The target, 7,8-dihydroneopterin aldolase from an unclassified Candidatus Omnitrophota bacterium: MSDKLIITGLAVPCRIGVTEAEREKPQTVWIDLELAIDAEQAATHDDVRQAVDYSAVVETVSRYATARPFNLLETLAEDIASGVLALSSTTHLVLRVTKRALPSIDSASVEIARSREASG

The starting design, a 68-residue minibinder: SQQEQRKEDLLELIERNIAKLEELEKEMKELAKSDDPQAEAKFEIALKQYKVYAKLLMLSIEMYKEFQ

Backbone model:
Amino acid sequence: MSDKLIITGLAVPCRIGVTEAEREKPQTVWIDLELAIDAEQAATHDDVRQAVDYSAVVETVSRYATARPFNLLETLAEDIASGVLALSSTTHLVLRVTKRALPSIDSASVEIARSREASG
Amino acid sequence: SQQEQRKEDLLELIERNIAKLEELEKEMKELAKSDDPQAEAKFEIALKQYKVYAKLLMLSIEMYKEFQ
Repeated sequence: MSDKLIITGLAVPCRIGVTEAEREKPQTVWIDLELAIDAEQAATHDDVRQAVDYSAVVETVSRYATARPFNLLETLAEDIASGVLALSSTTHLVLRVTKRALPSIDSASVEIARSREASG
Repeated sequence: SQQEQRKEDLLELIERNIAKLEELEKEMKELAKSDDPQAEAKFEIALKQYKVYAKLLMLSIEMYKEFQ
């Protein structure tokens, strides 16, 4: 199944950066998500209860991004991906985290793809 | 400056969340008087969204205050 829901530009505050000075004050990060879904099942009855719960995704992303400071975008991305995958039915996601990068480039992003594993 | 850009970005995020909360309030008012068979489910979804964006707004405002 290749159907996906795409969420773009979810903005949340985060304390992130390699130096302590950079982490001392928050900065905005932007999160983009592609979530594997079964679009046909939701569309069969036009049933809002079958749709992906955006509020749970926003809550989870926000909670992980604000839970602690991060040195690396990679670490923030891994934490968010783990949290979103733990939300019930999504088995695979692509996640991109973007921050402003100064002064020599406009922004930097890390993009990862992760699947739910039977890790017991 | 970096700090000024961070303040501006956070203010934009705050403004977007306020606009979203206003949109959700209007939607919930219309759903409360709607004959839509899914009105109750739609209202519950809007209310959950409202709570999440309100919390994100509160956090964002608290962090915005750090930029005196």

The binder lays two helices across the target. The first crosses strands bearing Ala11, Val12, Gln27, Trp30 and Arg100. The second runs from the target's Val48 and Arg49, past its Ser55 and Val58, to Pro13 and Pro26. Every structure and effect described here is computed rather than measured. Each step edits the incumbent, the best design so far, and is compared with it.

Incorporating Gln5Tyr + Lys48Leu is predicted to reduce affinity sharply. In the first helix, Tyr5 trades packing on the target's Arg100 for Leu102; in the second, Leu48 only grazes Asp53 and Ser55. The binder's Val52 also loses Ser55, and its Leu56 loses Val12, suggesting a wider disturbance.

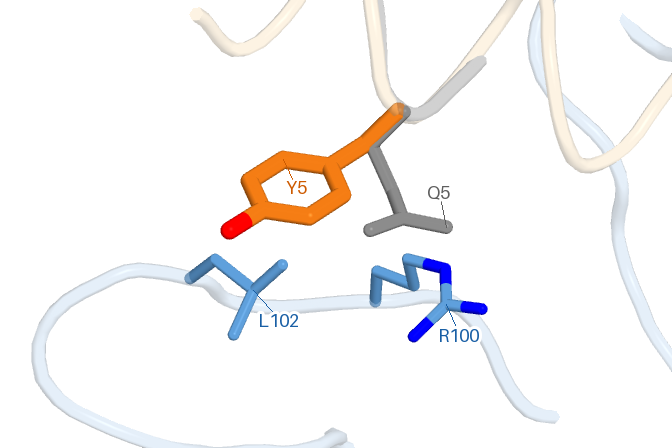
Gln5Tyr beside the target's Arg100 and Leu102, with the old side chain gray, the new one orange and target residues blue. Throughout, dashed lines are the polar contacts of just the one model drawn; the text goes by what most predictions agree on, which may be fewer bonds.

Asp9Asn + Glu44Ile likely makes a much looser binder. Asp9 packs on the target's Trp30 and forms a salt bridge with Arg100, whereas neutral Asn9 merely brushes them. Position 44 hardly participates either way, so the lost charge pair is the natural suspect.

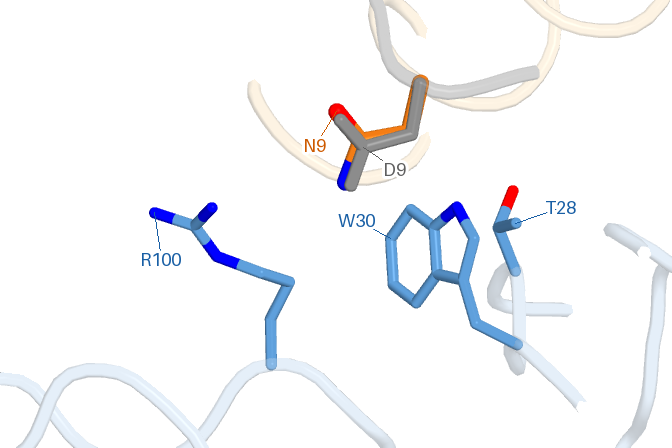
Asp9Asn with the target's Thr28, Trp30 and Arg100.

The thing to know about Arg6Asn + Leu59Thr is that it strengthens the modelled interaction. Asn6 keeps the packing on the target's Gln27 but gives up arginine's hydrogen bonds to the Glu22 and Lys25 backbone. Thr59 settles against the target's Thr66, which leucine only skimmed. Smaller side chains may let the helices seat better, though neither edit is tested alone. Both carry forward.

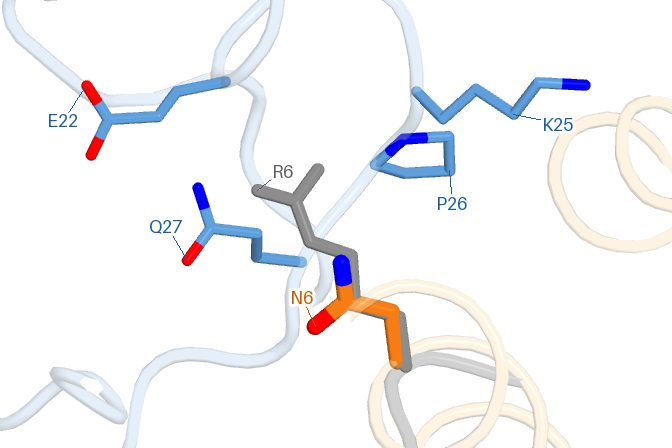
Arg6Asn with the target's Glu22, Lys25, Pro26 and Gln27.

In the computed complex, Asn17His + Phe67Tyr is an affinity-reducing change. His17 makes a glancing new contact with the target's Ala11. Tyr67 retains phenylalanine's packing on Lys25 and Pro26 and adds a hydrogen bond to the Pro26 backbone. These contacts do not explain the decline.

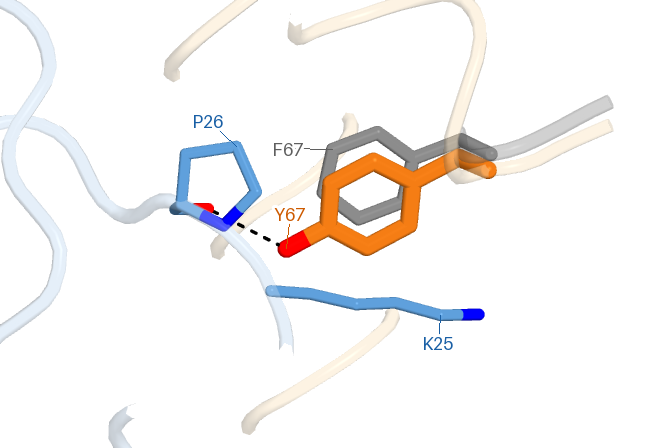
Phe67Tyr against the target's Lys25 and Pro26.

Bottom line on Ile45Arg + Gln49Ala: improved predicted binding. Ile45 simply packs on the target's Val48. Arg45 keeps that contact, reaches Asp53 and hydrogen-bonds to the backbone of Val48, Ala51 and Val52, a good use of a guanidinium group beside exposed carbonyls. Position 49 remains marginal to Ser55, so arginine seems the likelier contributor. Both edits enter the incumbent, where the binder's Lys48 forms a salt bridge with Asp53.

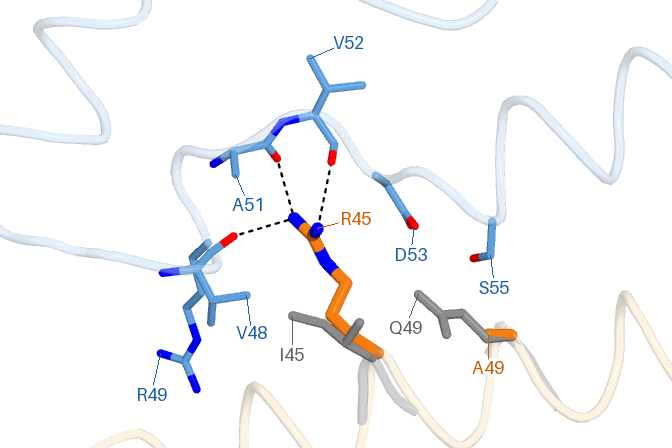
Ile45Arg + Gln49Ala with the target's Val48, Arg49, Ala51, Val52, Asp53 and Ser55.

The binder with Asp9Glu + Val52Ala is expected to underperform the incumbent. The longer Glu9 preserves the salt bridge to the target's Arg100 but loses Trp30. Ala52 retains Glu59 but cannot reach Ser55 or Val58 as valine does. Either loss of packing could matter.

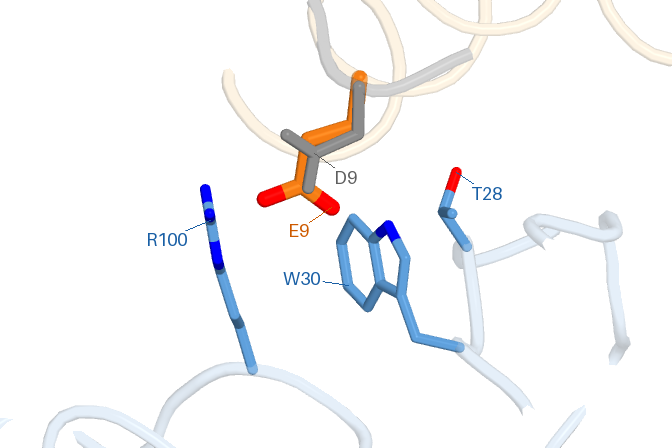
Asp9Glu with the target's Thr28, Trp30 and Arg100.

Incorporating Asn6Tyr + Ala49Glu lowers predicted affinity. Tyr6 packs on the target's Gln27 as asparagine does, and Glu49 makes firmer contact with Ser55. No lost contact accounts for this, although glutamate may sit uneasily near the target's acidic Asp53 and Glu59.

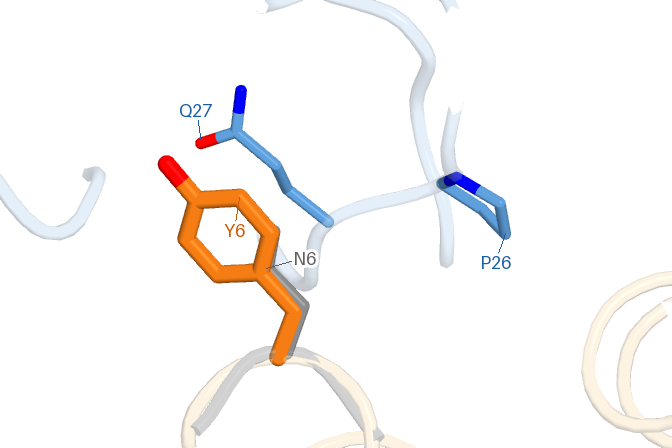
Asn6Tyr beside the target's Pro26 and Gln27.

Gln3Asp + Gln68Leu likely makes the binder neither tighter nor looser. Asp3 turns a faint contact with the target's Lys25 into a salt bridge, while the binder's Glu66 loses its backbone hydrogen bond to that same lysine, perhaps cancelling the gain. Terminal position 68 has no stable partner either way. Neither edit is kept.

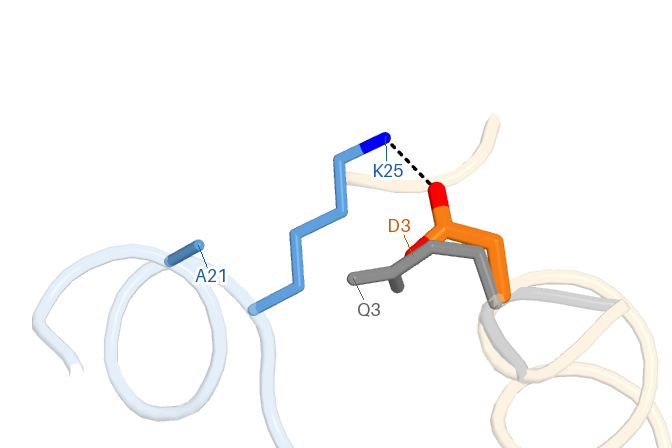
Gln3Asp near the target's Ala21 and Lys25.

Leu56Ile + Ser60Val leaves the modelled interaction about as strong as before. Ile56 exchanges the target's Val12 and Pro13 for Ser62, while Val60 packs on Pro13, which serine scarcely reached. One hydrophobic side chain may be covering for the other. The incumbent stays.

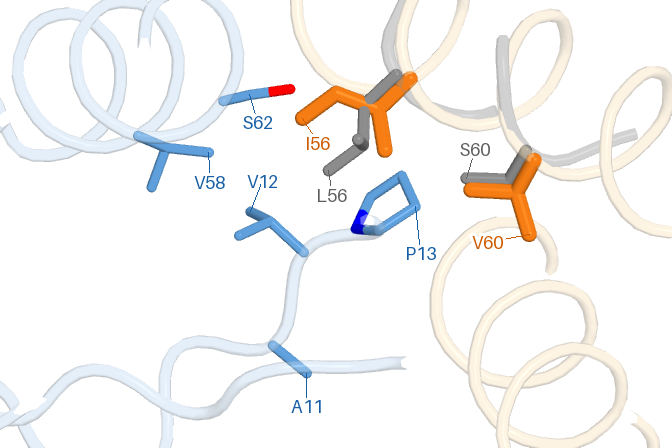
Leu56Ile + Ser60Val with the target's Ala11, Val12, Pro13, Val58 and Ser62.

Ala41Ser + Met63Gln is computed to be a strongly affinity-reducing change. Ser41 still packs on the target's Arg49, and Gln63 on Pro13 and Pro26. With the partners unchanged, the cause may be chemical: both edits put polar groups into packing positions, and an amide suits proline rings less well than methionine does.

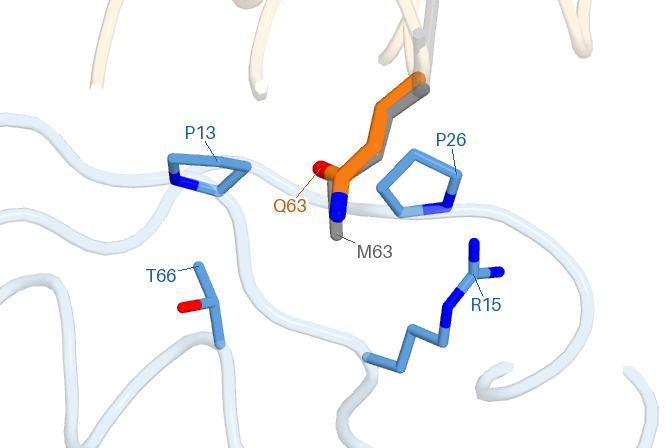
Met63Gln with the target's Pro13, Arg15, Pro26 and Thr66.

Bottom line on Ala41Arg + Met63Phe: poorer predicted binding. Arg41 adds packing on the target's Val48 but brings positive charge close to Arg49, and the binder's Lys48 no longer packs on Asp53. Phe63 keeps both prolines and adds Thr66. Repulsion is plausible, though the rigid ring may also fit less well than methionine.

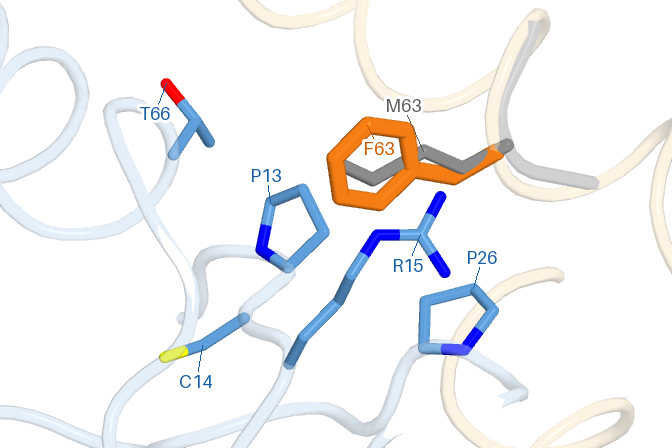
Met63Phe with the target's Pro13, Cys14, Arg15, Pro26 and Thr66.

The binder with Gln38Arg + Arg45Phe falls short of the incumbent in the prediction. In the binder's loop, Arg38 replaces hydrogen bonds to the target's Asp46 and Val48 backbone with a salt bridge to Asp46. Phe45 packs on Val48 and Arg49 but cannot supply arginine's hydrogen bonds. Backbone recognition here appears hard to replace.

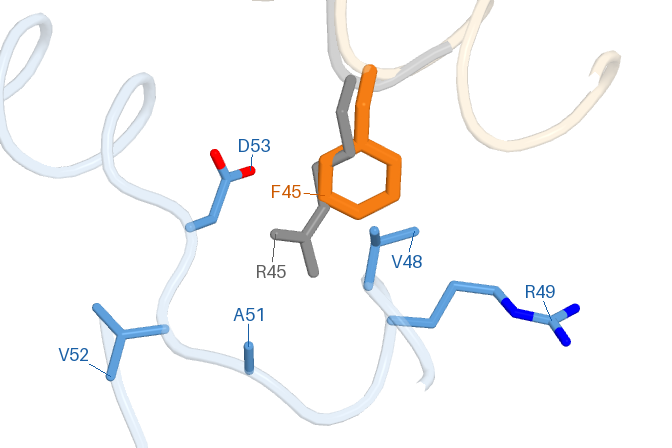
Arg45Phe with the target's Val48, Arg49, Ala51, Val52 and Asp53.

Incorporating Leu10Phe + Lys48Asn is expected to reduce affinity. Phe10 packs on the target's Pro13, Pro26 and Gln27, where leucine sat lightly, but the binder's Asn6 and Asp9 lose packing, possibly through crowding. Short, neutral Asn48 forfeits the salt bridge with Asp53.

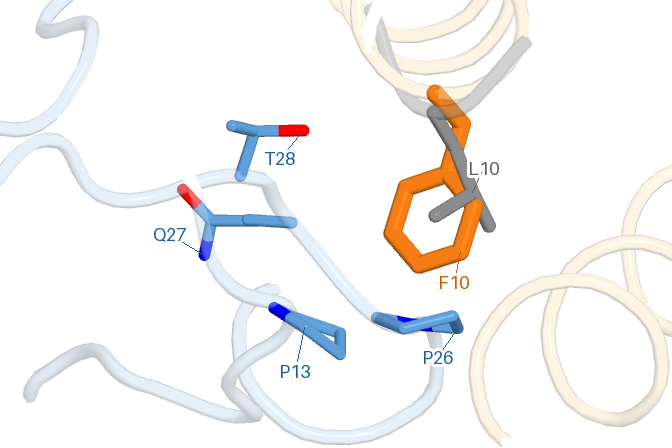
Leu10Phe with the target's Pro13, Pro26, Gln27 and Thr28.

Ala41Arg + Val52Tyr likely makes a far looser binder. Arg41 again brings like charge to the target's Arg49. Tyr52, like alanine earlier, keeps Glu59 but loses Ser55 and Val58, and the binder's Leu56 comes off Val12. This spot seems to fit valine better than something smaller or much larger.

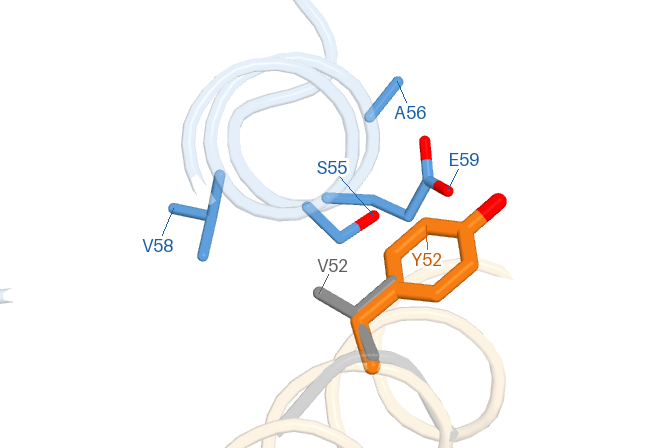
Val52Tyr with the target's Ser55, Ala56, Val58 and Glu59.

The thing to know about Gln5Ile + Leu56Trp is that it greatly weakens the modelled interaction. Ile5 keeps the target's Arg100 and Leu102, and Trp56 adds Ser62 to Val12 and Pro13. Yet the binder's Asp9 loses packing on Arg100, and its Thr59 on Thr66. The bulky indole may prop the surfaces apart.

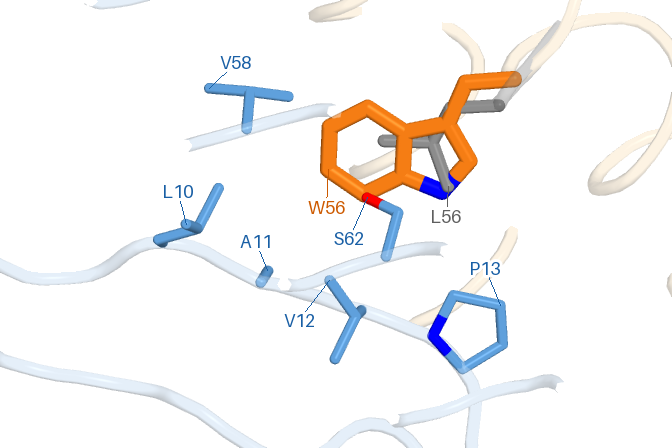
Leu56Trp with the target's Leu10, Ala11, Val12, Pro13, Val58 and Ser62.

In the modelled complex, Leu10Ile + Lys42Glu is an affinity-reducing change. Ile10 packs on the target's Pro26 and Glu42 on Val48, both firmer contacts than before, so the packing offers no explanation. Isoleucine's lower helix propensity or the charge reversal near the target's Asp46 might contribute.

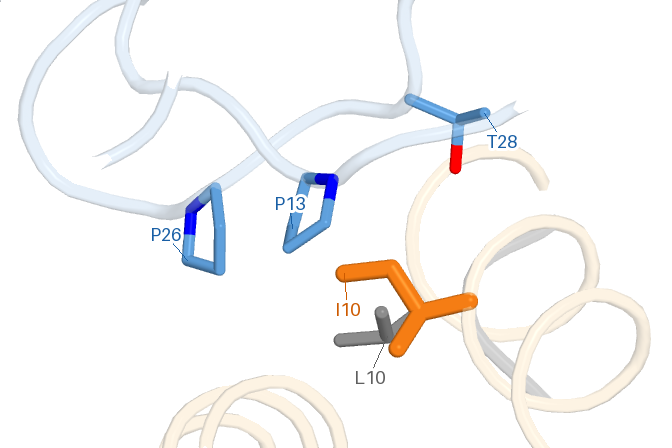
Leu10Ile with the target's Pro13, Pro26 and Thr28.

The best design overall carries Arg6Asn + Ile45Arg + Gln49Ala + Leu59Thr. It is predicted to bind far better than the start, with a confidently modelled interface: SQQEQNKEDLLELIERNIAKLEELEKEMKELAKSDDPQAEAKFERALKAYKVYAKLLMTSIEMYKEFQ

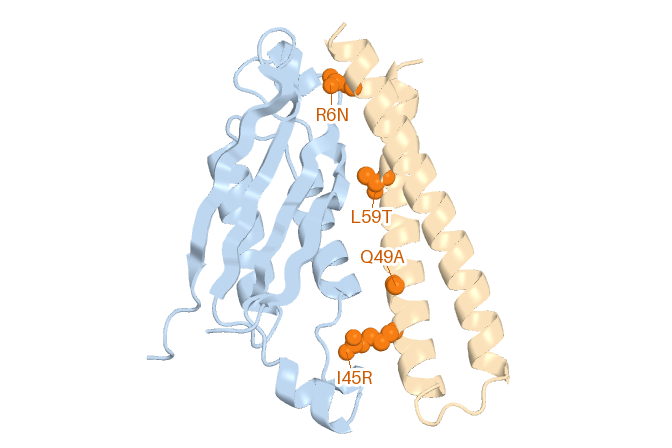
The final complex, target pale blue and binder pale orange, with side chains that differ from the start as orange spheres.

Because the edits come in pairs, the preferences at single positions are inferences. The predictions favor a binder with polar anchors: aspartate at 9 for the target's Arg100 and Trp30, glutamine at 38 and arginine at 45 for the backbone from Asp46 to Val52, and lysine at 48 for Asp53. The binder's Arg16 also holds the Gly9 backbone, and its Glu66 pairs with Arg15, though neither is varied.

Alongside these, the predictions favor moderately sized hydrophobic side chains: Leu13 and Leu56 on the target's Val12, Val52 on Val58, and Met63 and Phe67 on the proline patch. Compact residues suit binder positions 6, 41, 49 and 59. They disfavor positive charge at 41 beside the target's Arg49, removing the charge at 9 or 48, a polar amide at 63, and large aromatics at 10, 52 or 56, where added bulk accompanies lost packing elsewhere.